# Mutating a minibinder against ClpS

The target was the ATP-dependent Clp protease adapter protein ClpS, from Alphaproteobacteria.

Target sequence: MVNLDEYFPMYFNEKITMSEDENIDVSLATKATPKTKKPKMYKVILLNDDYTPMEFVVHILERYFGTTGSQAYELMMLVHQKGLAVVGVFSHDIAETKVMQVTELAQKHQHPLQCTMEKE

Starting binder: SLEELFNILLSEAKKVIDEERAERLAETMMKYYPRFKRAQEKKYGKGALSEDEIIQKYVDLVREFLRMMAKILANQ

The two are predicted to dock like this:
Amino acid sequence: MVNLDEYFPMYFNEKITMSEDENIDVSLATKATPKTKKPKMYKVILLNDDYTPMEFVVHILERYFGTTGSQAYELMMLVHQKGLAVVGVFSHDIAETKVMQVTELAQKHQHPLQCTMEKE
Amino acid sequence: SLEELFNILLSEAKKVIDEERAERLAETMMKYYPRFKRAQEKKYGKGALSEDEIIQKYVDLVREFLRMMAKILANQ
Repeated sequence: MVNLDEYFPMYFNEKITMSEDENIDVSLATKATPKTKKPKMYKVILLNDDYTPMEFVVHILERYFGTTGSQAYELMMLVHQKGLAVVGVFSHDIAETKVMQVTELAQKHQHPLQCTMEKE
Repeated sequence: SLEELFNILLSEAKKVIDEERAERLAETMMKYYPRFKRAQEKKYGKGALSEDEIIQKYVDLVREFLRMMAKILANQ
């Protein structure tokens, strides 16, 4: 089902493209940071598959990831076209909750939709 | 060397999937190494990193990918 050969190019392109886009100097925008430690943030990642209905994916994105109808559709298309995409960034406990909620709903509806998280 | 890189990538992939699929994945990963090397040279400047340092950065990227995929495979 999951073919790593197909996902690696998609993962690679995301990592390389993000690195190239981050060459802009942003130090001027962050002058007054809080003294307290920032919480660790986690990317929530949704993987495409050939069996989960696109409308189910749109529903997931609207319900759990704070997107609106057209934005949710565009993000679903990104997941479909890229093979995987980051669908949200949250603190650890919230990211775990989102992954659990997506996984449980997909399993309830008998869809193979995969969701995971990684540290940003 | 590139032969050592392939063997490292194959060894890492075998930890997650069977040997036949691991060989195909390692071959795919080798196809992307030249682009990775060019991106590193553009980012840091030509000559700023040794090839061994670039190889280590690429292996780190591959390990993160495999860690993510191992979690996904474990949930199936």

None of these binders was made or assayed; their structures and binding effects are all predictions.

1. The first design changed Y to A at position 32 and F to A at position 36 in the binder's helix 2, and L to I at position 61 in helix 3. It came out about level in the prediction with the starting binder, which remained the reference. Neither could be placed reliably on ClpS, so there were no contacts to compare.

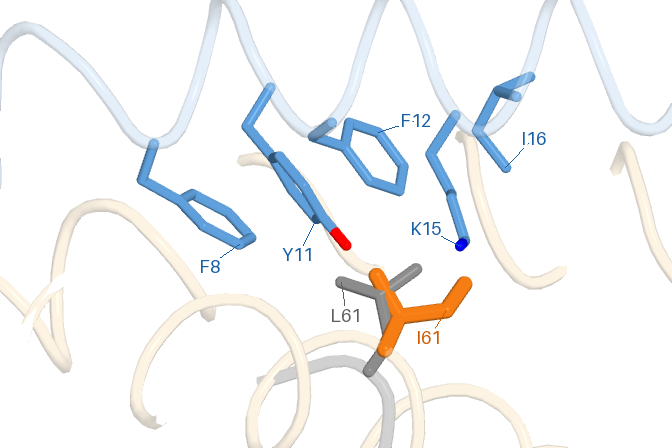
L to I at position 61 with target F8, Y11, F12, K15 and I16; the old side chain is gray, the new one orange and the target residues blue. These views use one predicted model apiece and draw its polar contacts as dashes; the text goes by what most predictions agree on, which may be fewer bonds.

2. Mutating L to G at position 25 in helix 2, with L to M at position 61 and E to K at position 64 in helix 3, made little predicted difference. The binding mode stayed uncertain.

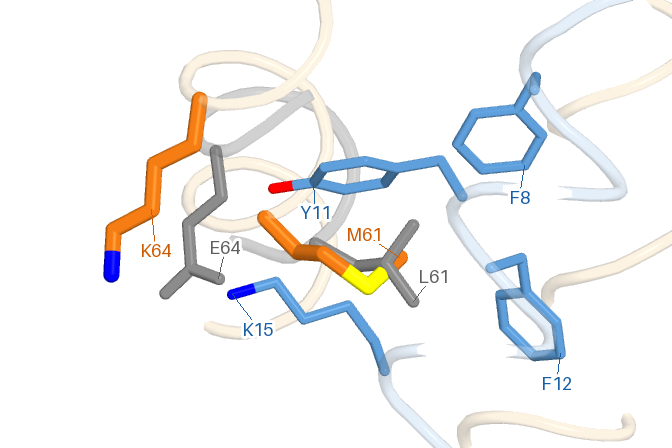
L to M at position 61 and E to K at position 64, with target F8, Y11, F12 and K15.

3. L to F at position 61, made alone, left the prediction about where it was. An aromatic ring here was not enough to define how the binder sat.

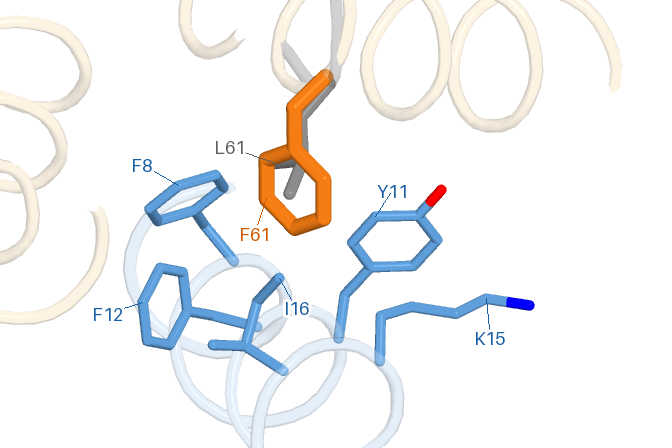
L to F at position 61, with target Y11, F12 and K15.

4. This design combined L to F at position 25, R to N at position 35 and K to A at position 71, for a predicted loss. Without a trustworthy complex, the cost could not be traced to either helix 2 mutation or to the lysine removed from helix 3.

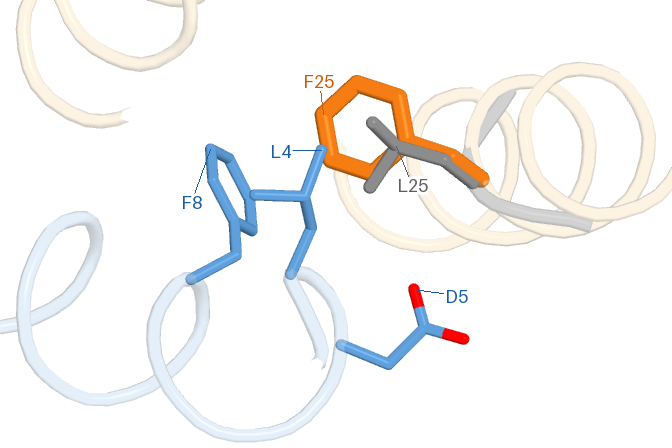
L to F at position 25, with target L4, D5 and F8.

5. On its own, Y to A at position 32 was roughly neutral in the prediction and was not kept. The alanine could be located against target F12, whereas the tyrosine's surroundings had been uncertain. The large ring seemed dispensable in this background.

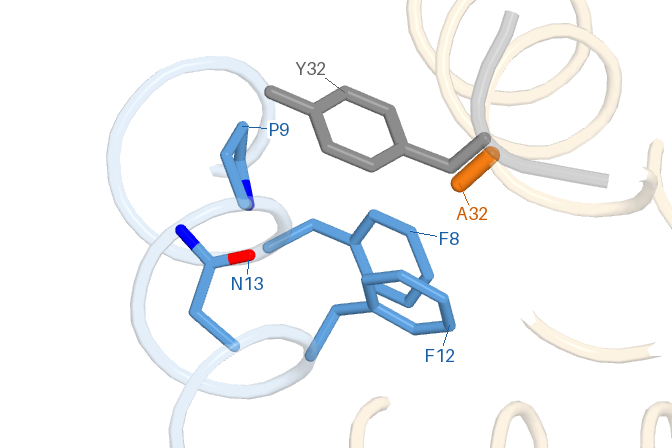
Y to A at position 32, with target F8, P9, F12 and N13.

6. R to Y at position 24 in helix 2, together with Y to I at position 58 and E to L at position 64 in helix 3, came out behind in the prediction. No dependable contacts were available to explain why.

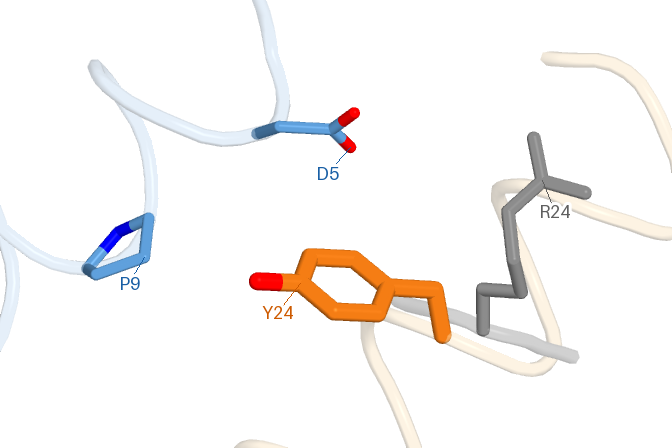
R to Y at position 24, with target D5 and P9.

7. I to V at position 72, late in helix 3, gave a predicted gain and became the reference. The binder now had a well-defined placement, with its V72 against target V2, Q114 and T116. Valine keeps isoleucine's branching but is one carbon smaller, which may have let the helix settle into a tight spot.

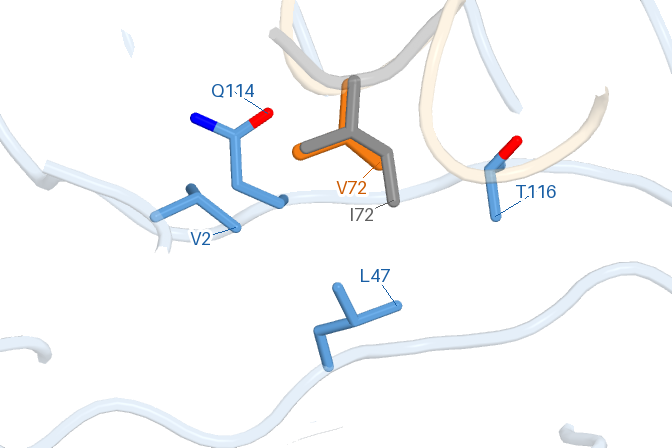
I to V at position 72, with target V2, L47, Q114 and T116.

8. Changing F to M at position 65 in helix 3 brought a large predicted loss. The phenylalanine had nestled among target L4, Y7, F8 and Y11, and with methionine the complex became uncertain. A flexible chain, though hydrophobic, probably could not replace a flat ring in this aromatic cluster.

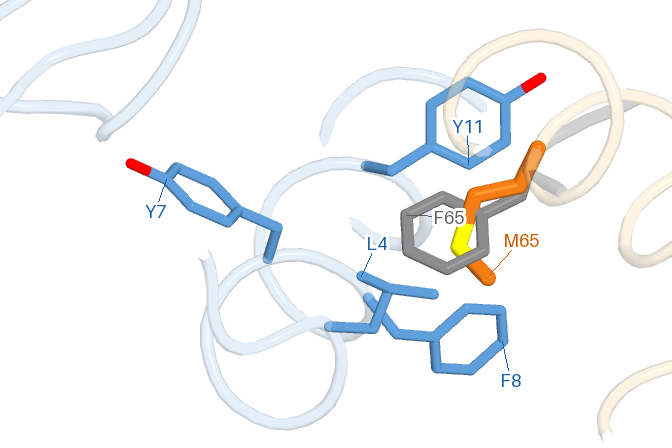
F to M at position 65, with target L4, Y7, F8 and Y11.

9. Helix 2 received L to A at position 25, Y to F at position 32 and R to L at position 35, and the design fell far behind in the prediction. In the reference, binder L25 had touched target L4 and made a backbone hydrogen bond to target D5. Binder Y32 had covered target F8, P9 and F12, and binder R35 had also met F12. No reliable placement survived, and the three mutations' effects could not be separated.

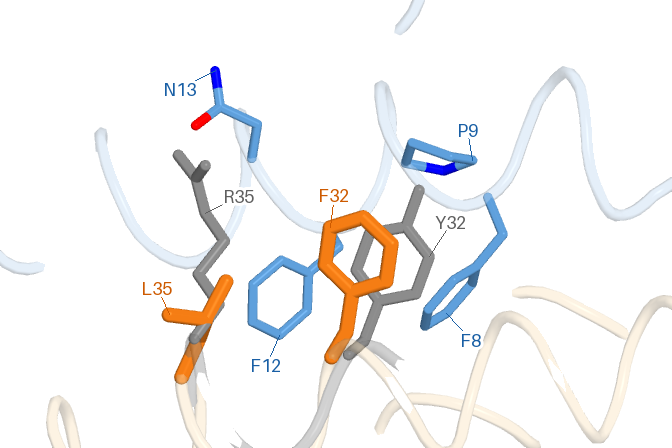
Y to F at position 32 and R to L at position 35, with target F8, P9, F12 and N13.

10. V to Y at position 72 produced a large predicted loss. Valine's fit against target V2, Q114 and T116 gave way to an ill-defined complex. Together with the preference for valine over isoleucine, this suggested a site with little spare room.

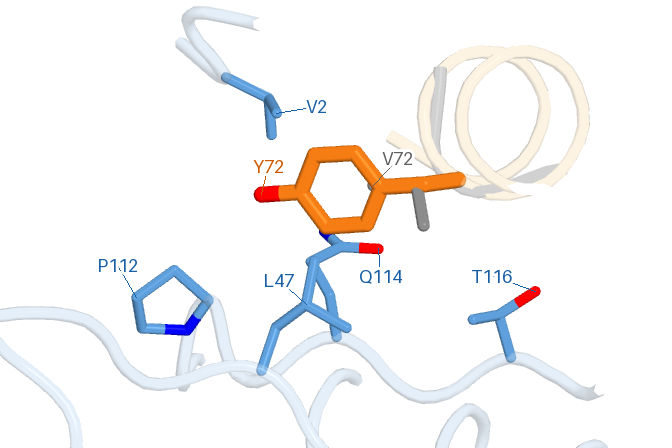
V to Y at position 72, with target V2, L47, Q114 and T116.

11. With F to N at position 65, the design came out far behind in the prediction. The binder could no longer be positioned with confidence. A short polar amide presumably made a poor partner for target L4, Y7, F8 and Y11, again pointing to a need for the ring.

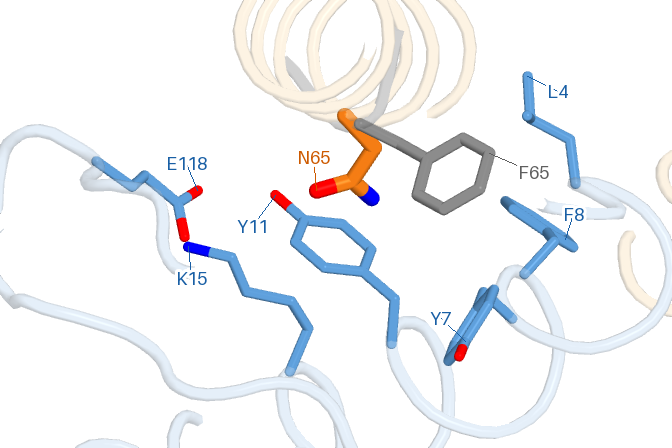
F to N at position 65, with target L4, Y7, F8 and Y11.

12. Next came R to E at position 24, Y to N at position 32 and R to K at position 35. The predicted loss was large, and the binding mode became unclear. Binder R24 had formed a salt bridge with target D5, which glutamate would be expected to repel. However, the other two mutations both altered side chains touching target F12, so the charge reversal was only one possible cause.

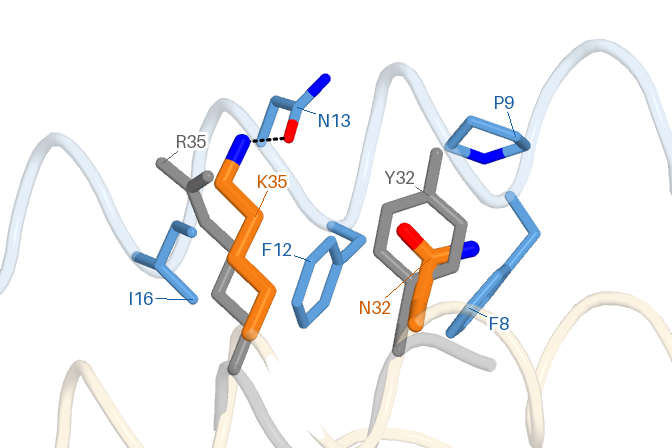
Y to N at position 32 and R to K at position 35, with target F8, F12, N13 and I16.

13. K to Q at position 43, toward the end of helix 2, gave essentially no predicted change, and the reference stood. Lysine had hydrogen-bonded to target S19 and touched target N23. Glutamine kept both interactions and added a hydrogen bond to N23, while binder L61 lost contact with target K15. The extra bond brought no net benefit, perhaps because water competes well for such polar groups.

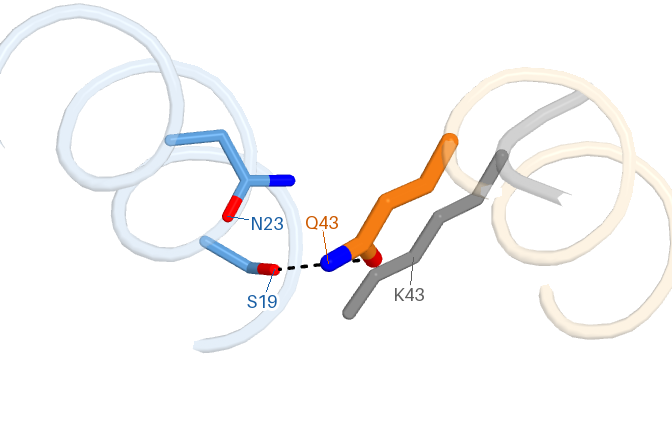
K to Q at position 43, with target S19 and N23.

14. Y to D at position 32 came out far ahead in the prediction and joined V72 in the reference. Aspartate still met target F8 and F12 but gave up P9. Around it, binder T28 picked up target P9, binder R35 reached target I16, and binder L25 traded its backbone hydrogen bond to target D5 for a packing contact. Binder F36 lost target I16, and binder K43 lost its hydrogen bond to target S19. A carboxylate is no obvious partner for two phenylalanines, so the gain may have come from helix 2 reseating. Size alone was a doubtful explanation, since alanine had been neutral, albeit with I72 present, and asparagine had been part of a losing combination.

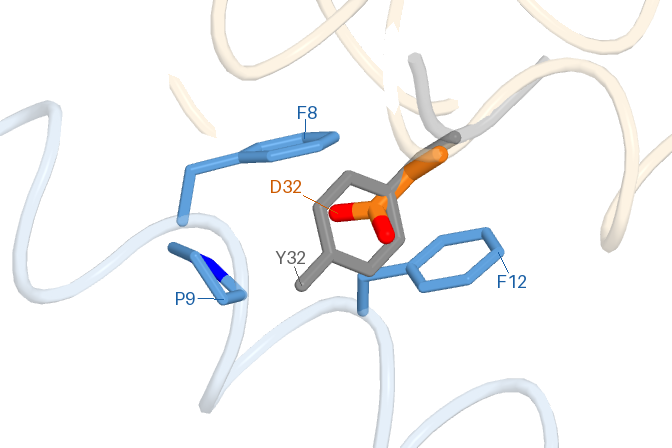
Y to D at position 32, with target F8, P9 and F12.

15. L to K at position 2 in helix 1, I to V at position 17 in the following loop and F to W at position 36 yielded a predicted gain, and all three were carried forward. Binder position 2 had no lasting contact before or after. Valine only grazed target L4, where isoleucine had made fuller contact, and tryptophan lay against target F12 as phenylalanine had. Binder L61 also lost target F8. These contacts did not explain the gain.

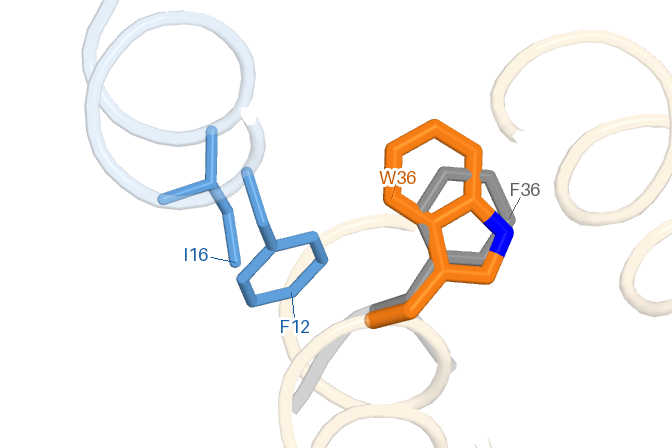
F to W at position 36, with target F12 and I16.

16. Two helix 1 mutations, F to Y at position 6 and V to N at position 16, put the design ahead in the prediction, making it the reference. Binder position 6 made no consistent contact either way, and asparagine gave up valine's glancing touch on target L4. Elsewhere, binder R24 added packing against target D5, and binder N75 drew back from target T103. Any benefit was probably indirect and could not be assigned to either mutation.

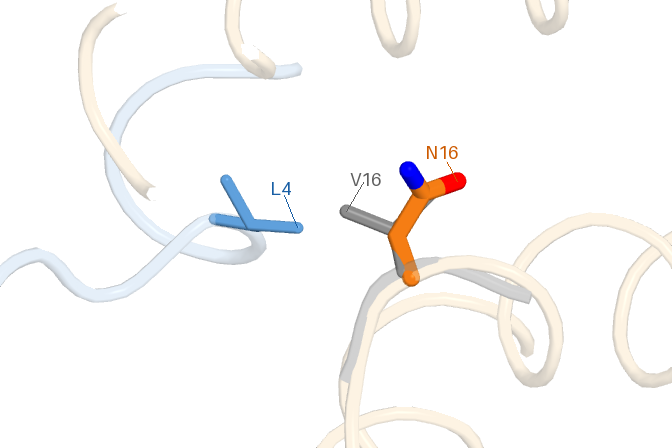
V to N at position 16, with target L4.

17. R to Y at position 21, early in helix 2, led to a predicted loss. Arginine had only brushed target M1 and V2, whereas tyrosine leaned on target L4 and hydrogen-bonded to its backbone. Meanwhile binder L25 lost target F8, and binder Q76 lost its hydrogen bond to the backbone of target V2. The new contacts seemed to come at the expense of more useful ones.

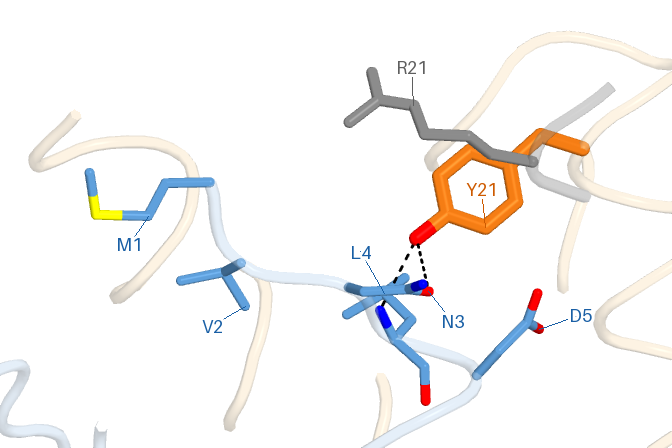
R to Y at position 21, with target M1, V2, N3, L4 and D5.

18. Pairing F to M at position 65 with N to F at position 75 left the design far behind in the prediction. Binder N75, at the end of helix 3, had merely skimmed target T103, Q107 and Q114, and the new complex was too uncertain to interpret. Removing the ring from the target's aromatic cluster was the likelier cause, since that mutation alone had been very costly earlier.

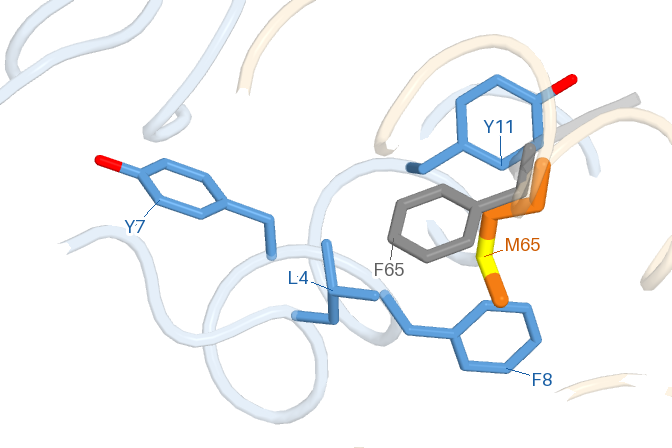
F to M at position 65, with target L4, Y7, F8 and Y11.

Design 16 was the best overall, far ahead of the starting binder in the prediction and with a confidently modelled interface. It carried the new residues K2, Y6, N16, V17, D32, W36 and V72.

Final binder: SKEELYNILLSEAKKNVDEERAERLAETMMKDYPRWKRAQEKKYGKGALSEDEIIQKYVDLVREFLRMMAKVLANQ

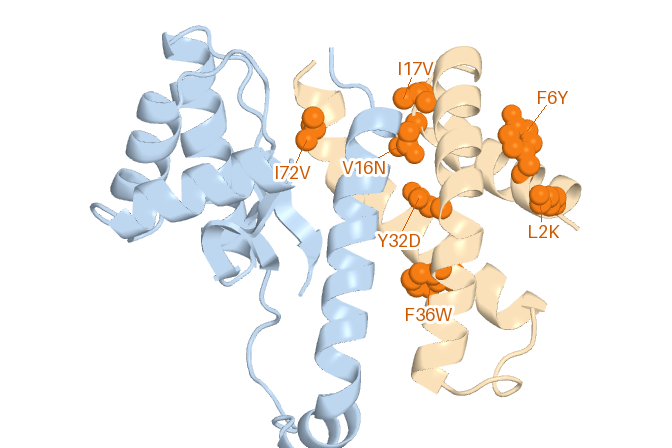
The whole final complex, with the target pale blue, the binder pale orange and the side chains that differ from the start as orange spheres.

The predictions favored a binder whose helices 2 and 3 covered the hydrophobic face formed by target L4, Y7, F8, Y11 and F12. The clearest preferences in the binder were phenylalanine at 65 for the aromatic cluster, a compact valine at 72, and aspartate over tyrosine at 32. Hydrophobic binder residues L25, M29, W36, Y58, L61, V62, M68, M69 and L73 filled out the interface, though most were never varied alone.

Around this core, the favored model had salt bridges from binder R24 to target D5 and from binder K71 to target E96, and hydrogen bonds from binder R35 to target N13 and from binder Q76 to the backbone of target V2. Designs replacing R24, R35 or K71 all fell behind, though always with other mutations present. The predictions argued against methionine or asparagine at 65, bulk at 72, and tyrosine at 21, where added contacts displaced existing ones.